Target, an EthD family reductase from Alphaproteobacteria: MLTLCAYYEGDVPEGDRQRFDDHVRNIHLPLVARYPGLHSLRYHRGTPWNGAGPDHYLAFELGFASRADFDRAMASDIRRQAREDVGNFLPLFRGTVRHVLHETDDIPVPG

Starting minibinder: SNMSLSEMIFQLKKLIYYLELYVNEDDEDLPDWIPEEYKDKKKLLKDAIKLLDEVGEELKKYDEDAPDYKEFLEDFESMEEAIKELYEKINK

Predicted structure:
Amino acid sequence: MLTLCAYYEGDVPEGDRQRFDDHVRNIHLPLVARYPGLHSLRYHRGTPWNGAGPDHYLAFELGFASRADFDRAMASDIRRQAREDVGNFLPLFRGTVRHVLHETDDIPVPG
Amino acid sequence: SNMSLSEMIFQLKKLIYYLELYVNEDDEDLPDWIPEEYKDKKKLLKDAIKLLDEVGEELKKYDEDAPDYKEFLEDFESMEEAIKELYEKINK
Repeated sequence: MLTLCAYYEGDVPEGDRQRFDDHVRNIHLPLVARYPGLHSLRYHRGTPWNGAGPDHYLAFELGFASRADFDRAMASDIRRQAREDVGNFLPLFRGTVRHVLHETDDIPVPG
Repeated sequence: SNMSLSEMIFQLKKLIYYLELYVNEDDEDLPDWIPEEYKDKKKLLKDAIKLLDEVGEELKKYDEDAPDYKEFLEDFESMEEAIKELYEKINK
């Protein structure tokens, strides 16, 4: 399994937060959910750990069952549209966006 | 006006976002996903300068005791600096 993560490391100023969050949830994520070959989609909101952080404001997590599925998604018109849509919310963000591609193995949890 | 100061600032942040893409990329290698209305960097810079001036004028009229005033002023000053740097890079 491949997992593509986008980490939004920073913050959104208070006056822009509703516009940013509403666009991501109501427009951007529904568009990303249409990627051909997408196996799973998770949206993480950063929360403090031991009174520290969070290190990211949010993260997107895109799961793909195979390299072929990943390649199909990255070459798609949906990908082009998603990249275009970033210009509708990323200008409000103070920080950086870091992409990391993982090879993911599921470890069984007893119980 | 029909557009709030908050909306004017947002639109200016978008213009600056696309200008930063141009300055940090070769003109010949611009991504194909950039909307057509943002593909002319000289027009984009002209529009950003005009909108910056309009934001500045609206900010002079804004209630300085309003809870959002400080954030708007900080945004204006940051965008002013960013546009100055972009102007110099594009028109060097």

All structures and effects on binding described here are computational predictions, not measurements.

## Round 1

E71K, in helix 3 of the starting binder, greatly weakened predicted binding. Glu71 had hydrogen-bonded to the backbone of target Gly15, and the variant could not be placed reliably. Losing that bond may have outweighed any relief of repulsion from target Asp16. The starting design remained the template, the best design so far.

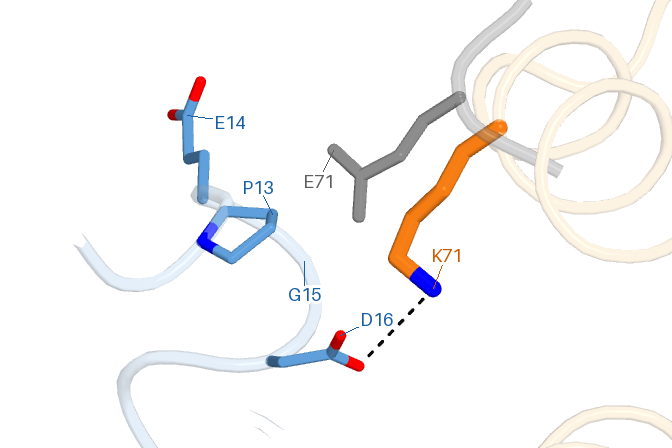
E71K near target Gly15 and Asp16, with the old side chain gray, the new one orange and target residues blue. Here and below, any dashes link polar atoms that lie close in one sampled model; a bond that most other predictions lack is treated as absent in the text.

## Round 2

S78E, also in helix 3, left predicted binding essentially unchanged. Ser78 had no consistent partner, whereas Glu78 formed a salt bridge with target Arg94. The bridge may have added little because binder Asp75 already paired with that arginine. The mutation was not kept.

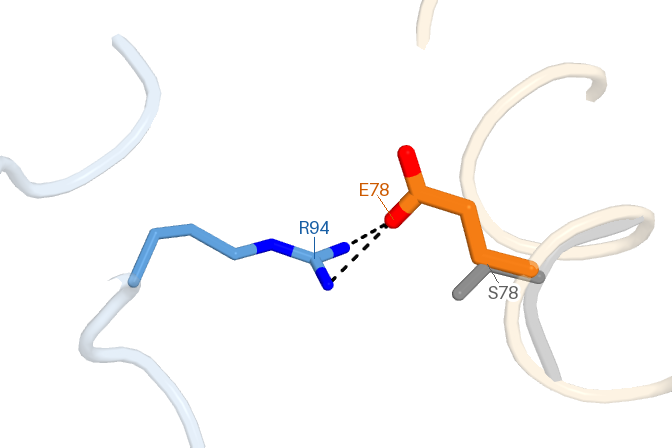
S78E beside target Arg94.

## Round 3

S6E, in helix 1, gave a much poorer predicted binder. Ser6 had hydrogen-bonded to target Arg19. Although glutamate can pair with arginine, no dependable binding mode emerged, perhaps because the longer, charged side chain fitted this site badly.

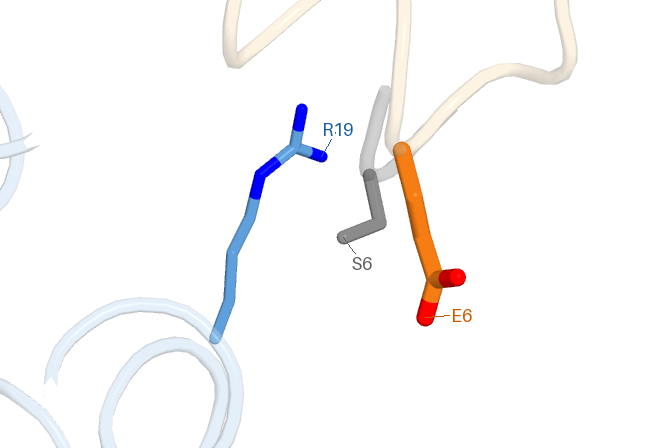
S6E beside target Arg19.

## Round 4

With S6D, F10V and Y17S together in helix 1, the modelled interface deteriorated sharply, and the binder's position became uncertain. Besides replacing Ser6, the mutations removed the Phe10 ring from target Arg19, Asn88 and Leu92, and the Tyr17 ring from target Gly87, Leu90 and Pro91. The smaller side chains probably covered less surface, but individual effects could not be separated.

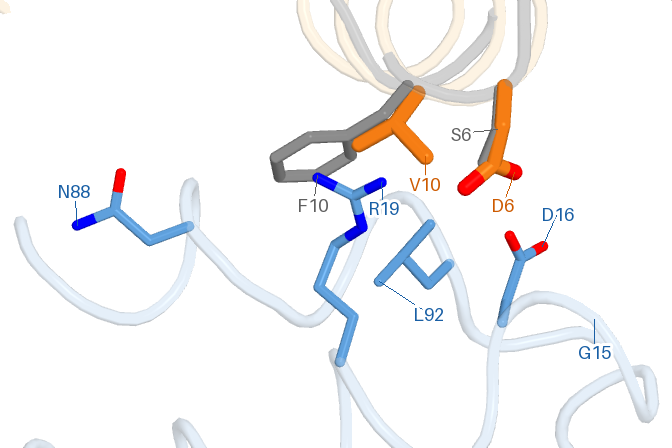
F10V and S6D overlaid on the template's pose, near target Asp16, Arg19, Asn88 and Leu92.

## Round 5

Y17W, K50E and E71K made predicted binding far weaker, with no reliable placement. Tryptophan enlarged the ring facing target Gly87, Leu90 and Pro91, while Lys50, in helix 2, had no regular target contact. E71K had been damaging alone and could account for the result.

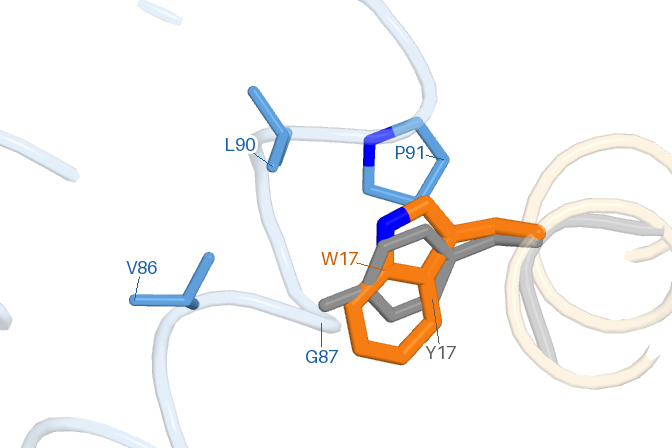
Y17W overlaid on the template's pose, near target Val86, Gly87, Leu90 and Pro91.

## Round 6

E7Q, in helix 1, produced a much poorer predicted binder with an uncertain orientation. Glu7 had only grazed target Arg19, so direct contact hardly explained the loss. Its negative charge may have attracted the arginine over a longer distance.

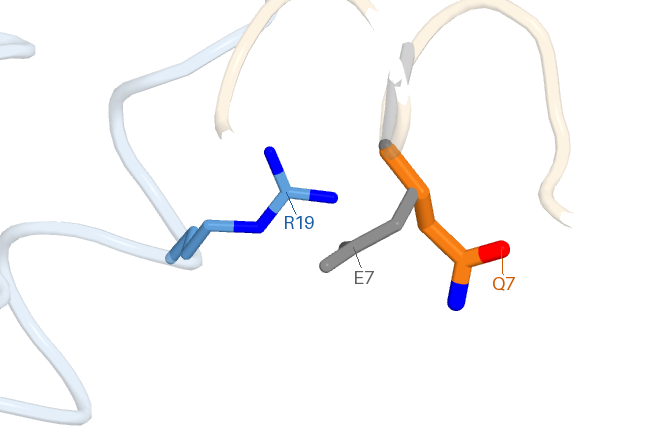
E7Q beside target Arg19.

## Round 7

F10K and Y18H in helix 1, combined with D32N in a loop, greatly improved the modelled interface. Lys10 gave up phenylalanine's packing on target Arg19 and Asn88, formed a salt bridge with Asp16 and lay against Pro91 and Leu92, though close to the like-charged Arg19. His18 hydrogen-bonded to target Glu84, which Tyr18 had only brushed. Asn32 lost the faint contact of Asp32 with target Arg80.

The binder also shifted. Its Tyr17 left target Pro91 and gained a hydrogen bond to the Arg83 backbone, while its Lys13 lost a salt bridge with target Asp16. No single mutation could yet be credited, and all three entered the new template.

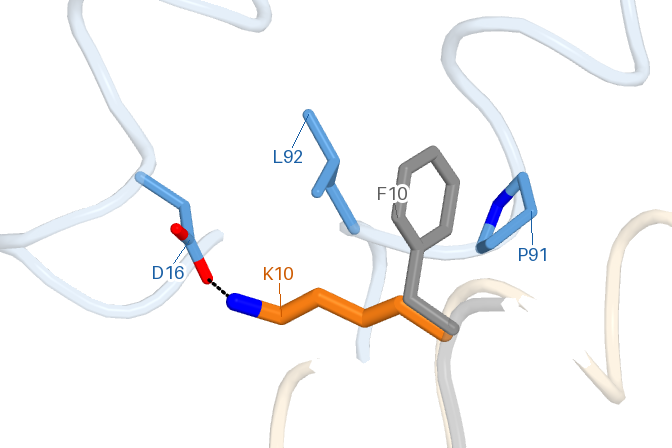
F10K near target Asp16, Pro91 and Leu92, with the earlier binder overlaid on the variant's pose.

## Round 8

Predicted binding was much weaker after E7A, K10L and H18T, and no credible pose remained. The mutations removed side chains that formed salt bridges, Glu7 with target Arg19 and Lys10 with target Asp16, along with the histidine bonded to target Glu84. Any of these losses could have contributed.

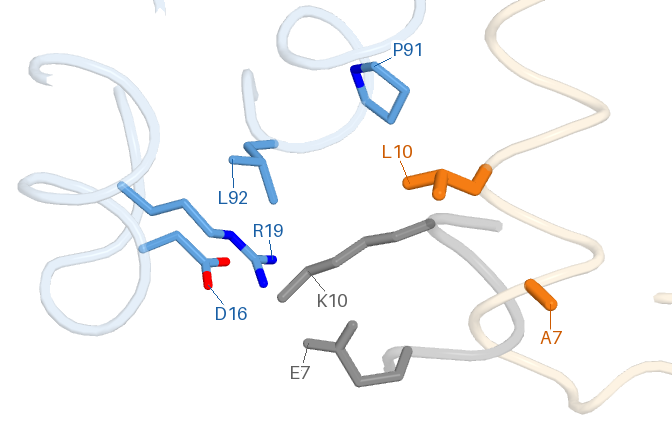
K10L and E7A near target Asp16, Arg19, Pro91 and Leu92.

## Round 9

Y17M, E25L and E71R yielded a far poorer predicted binder that lacked a dependable pose. Methionine could not reproduce Tyr17's hydrogen bond to the target Arg83 backbone. In the template, loop residue Glu25 formed a salt bridge with target Arg80, and Glu71 with target Arg94. Neither replacement offered a negative charge, but the damage could not be apportioned.

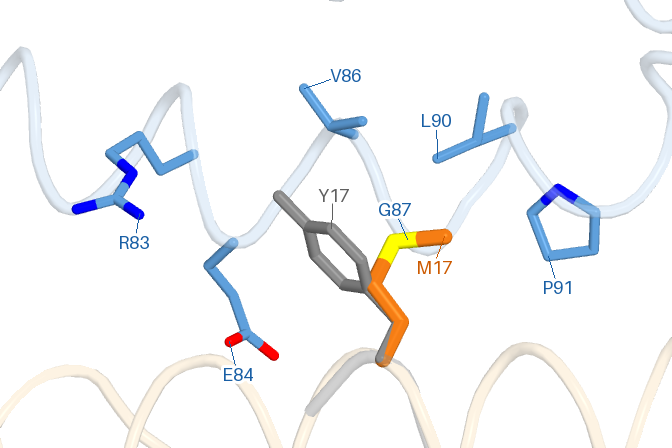
Y17M overlaid on the template's pose, near target Arg83, Val86, Gly87 and Leu90.

## Round 10

S78E, now on the new template, caused the modelled interface to deteriorate severely. Ser78 again had no consistent target partner, so the contacts did not explain why the binder's placement became unreliable. A mutation tolerated in one background was harmful in another.

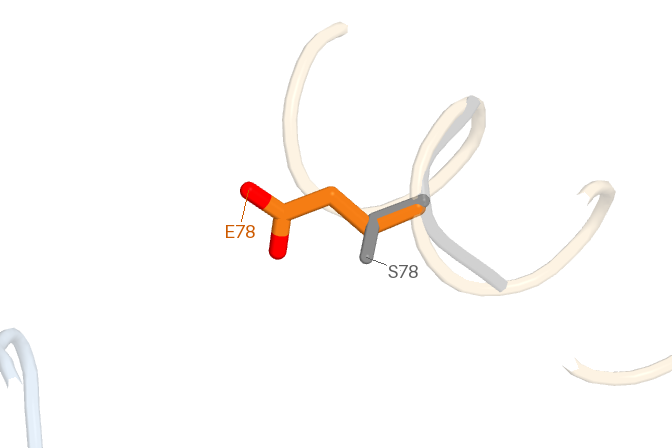
S78E overlaid on the template's pose, with no target residue close enough to draw.

## Round 11

K10L, K13R and E71L together greatly weakened predicted binding and left the pose unresolved. The leucines could not maintain the salt bridges of Lys10 with target Asp16 and Glu71 with target Arg94. Lys13, in helix 1, had rested on target Pro91, and arginine kept its positive charge in a site near Arg94. Lost charge pairing was a plausible cause.

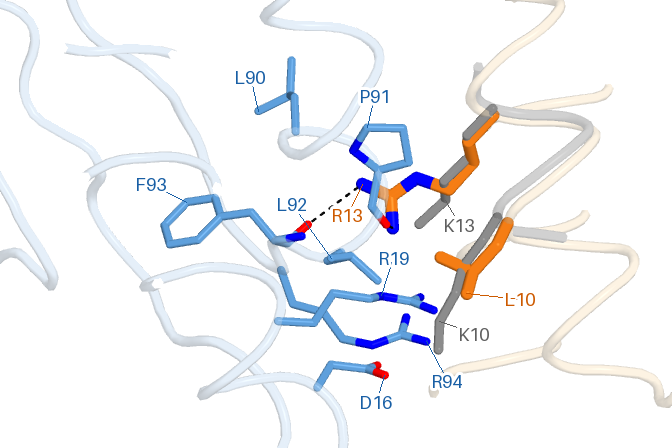
K10L and K13R near target Asp16, Arg19, Pro91, Leu92 and Arg94.

## Round 12

Y17W alone gave a much poorer predicted binder, with no trustworthy placement. Tyr17 had packed against target Arg83, Val86, Gly87 and Leu90 while hydrogen-bonding to the Arg83 backbone. Tryptophan is bulkier and has no hydroxyl, which suggested that the site needed tyrosine's particular shape and bonding geometry.

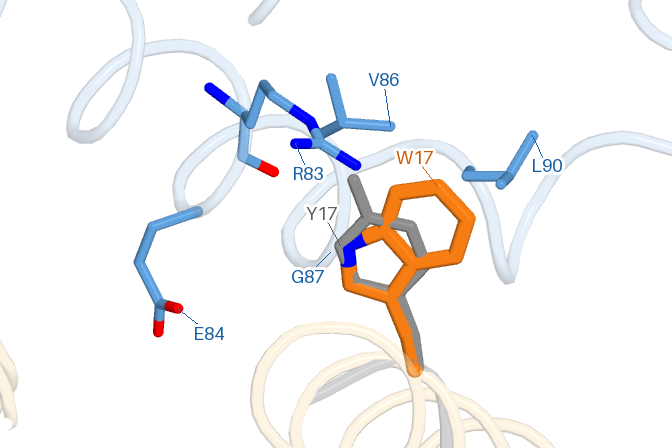
Y17W overlaid on the template's pose, near target Arg83, Val86, Gly87 and Leu90.

## Round 13

On this template, E71K again made predicted binding far weaker and the pose uncertain. Glu71 had both leaned on target Arg94 and formed a salt bridge with it, so lysine presumably turned attraction into repulsion. In both backgrounds, the mutation removed an acidic group that bonded to the target.

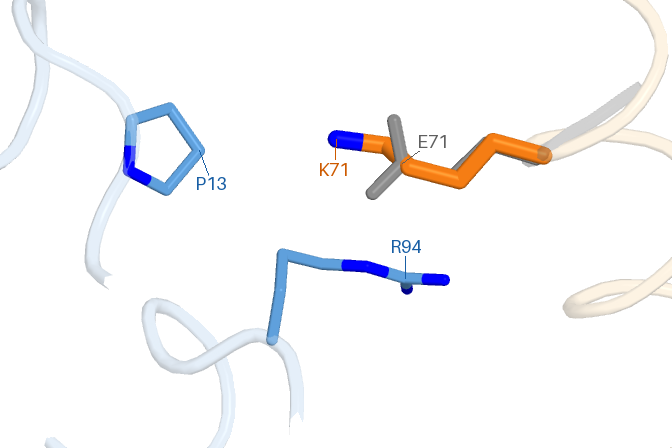
E71K overlaid on the template's pose, near target Pro13 and Arg94.

## Round 14

The modelled interface deteriorated greatly with L21S, E25W and E71Q, and the binder adopted a different pose. Leu21, in helix 1, had packed on target Arg83, whereas Ser21 only skimmed Arg83 and His99. Trp25 lay on target Phe70 and Met74 instead of pairing with Arg80. Gln71 still packed on target Arg94, but with a hydrogen bond replacing the salt bridge. The new contacts apparently did not compensate for those lost.

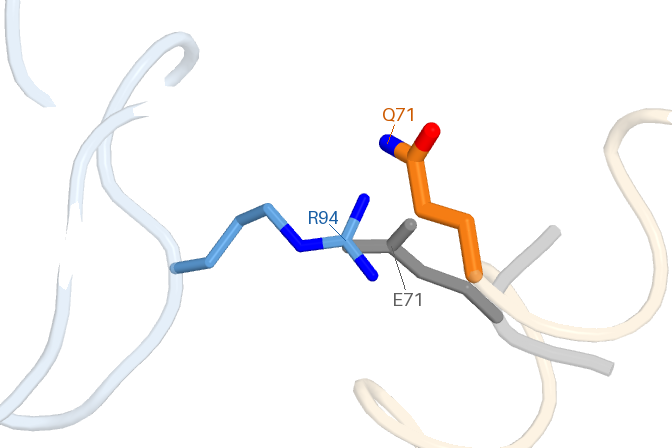
E71Q beside target Arg94.

## Round 15

K10F, which restored the original residue, gave a better predicted binder and became the template. Phe10 gave up the salt bridge with target Asp16 but packed on Arg19 and Asn88 as well as Pro91 and Leu92. Broader packing and the removal of a positive charge near Arg19 probably outweighed that loss, and the loss of binder Tyr17's packing on target Arg83. The gain in round 7 therefore seemed to have come despite F10K.

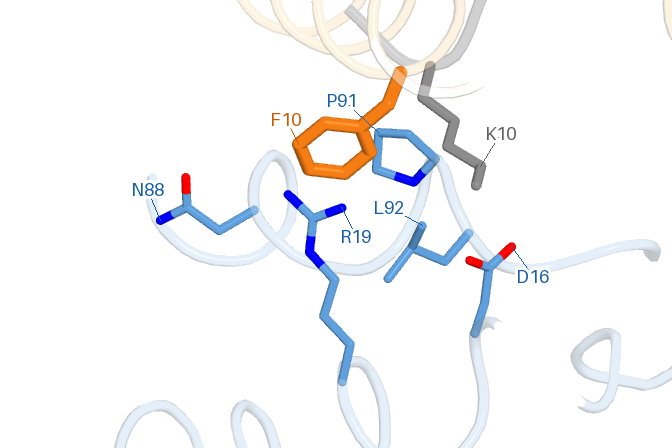
K10F among target Asp16, Arg19, Asn88, Pro91 and Leu92.

## Round 16

S6E, L15K and Y17W, all in helix 1, made predicted binding much weaker, without a reliable pose. Neither Ser6 nor Leu15 consistently touched the target in this template. Tyr17 still bonded to the target Arg83 backbone, and its replacement, already harmful alone, may have been sufficient.

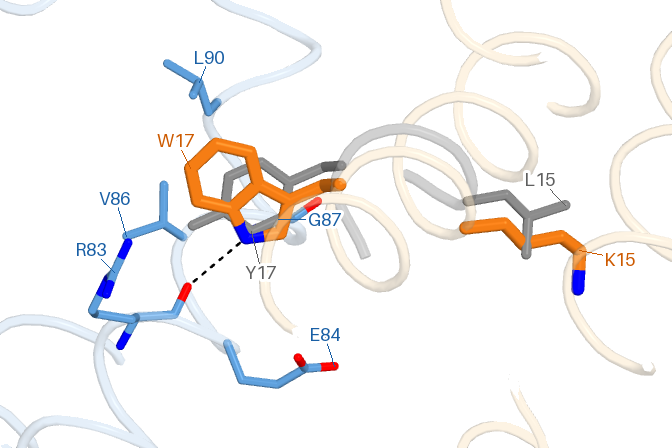
Y17W and L15K, with target Arg83, Val86, Gly87 and Leu90.

## Round 17

Reverting position 18 with H18Y produced a far poorer predicted binder whose placement was uncertain. His18 had hydrogen-bonded to target Glu84, and the larger tyrosine probably could not offer a donor in the same place. This isolated His18 as important to the template and pointed to Y18H as a main source of the gain in round 7.

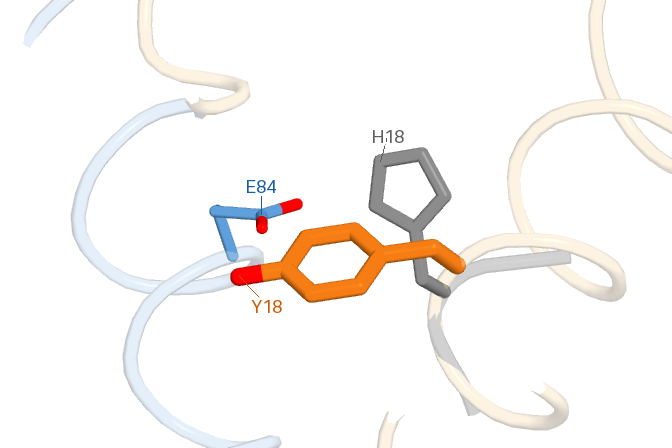
H18Y overlaid on the template's pose, near target Glu84.

## Round 18

S6E alone weakened predicted binding, though less severely than in round 3. Neither Ser6 nor Glu6 made a consistent target contact, so the contacts did not explain the decline. The template was retained.

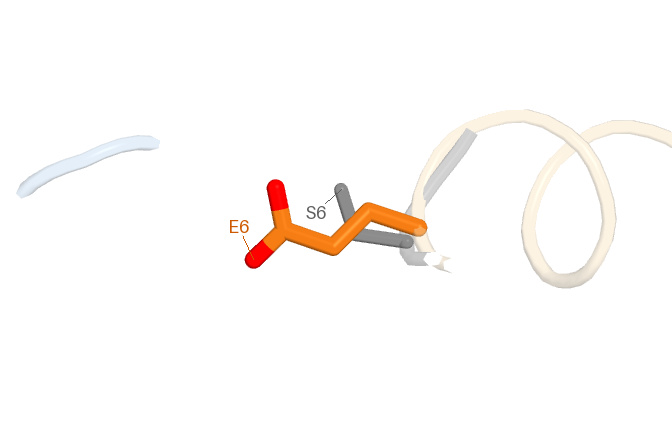
S6E, with no target residue close enough to draw.

## Final design and target preferences

The best design came from round 15. It differed from the start only by Y18H and D32N and was a far better predicted binder, with a confidently modelled interface.

Final sequence: SNMSLSEMIFQLKKLIYHLELYVNEDDEDLPNWIPEEYKDKKKLLKDAIKLLDEVGEELKKYDEDAPDYKEFLEDFESMEEAIKELYEKINK

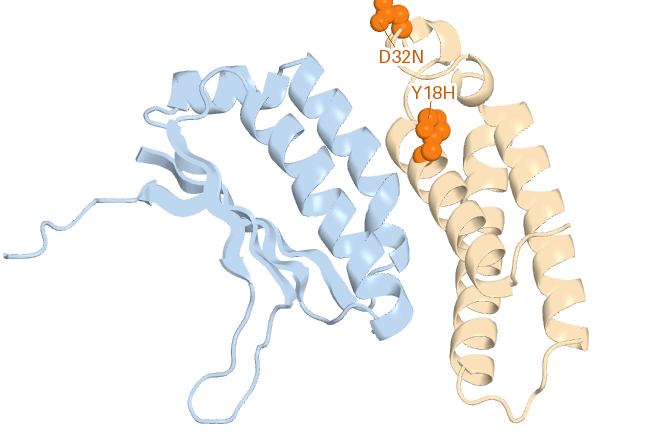
The final complex, with the target pale blue, the binder pale orange and side chains that differ from the start as orange spheres.

The predictions favored an interface carried mainly by binder helix 1. Position 10 preferred phenylalanine to lysine against target Arg19, Asn88, Pro91 and Leu92. Position 17 needed tyrosine, packed on target Val86, Gly87 and Leu90 and bonded to the Arg83 backbone. Position 18 preferred histidine as a compact hydrogen-bond donor to target Glu84. Binder Lys13, Lys14, Leu21, Tyr22, Pro31 and Trp33 supplied further contacts, although none was tested alone, and the contribution of Asn32 remained unresolved.

Around this core, acidic binder residues met the target's arginines: Glu7 paired with Arg19, Glu25 with Arg80 and Asp75 with Arg94. Glu71 was also worth keeping, since every variant replacing it fared much worse, although it was not among the final interface contacts. The predictions argued against removing the charge at position 7 or reversing it at 71, placing tryptophan at 17 or tyrosine at 18, and adding glutamate at 6 or 78.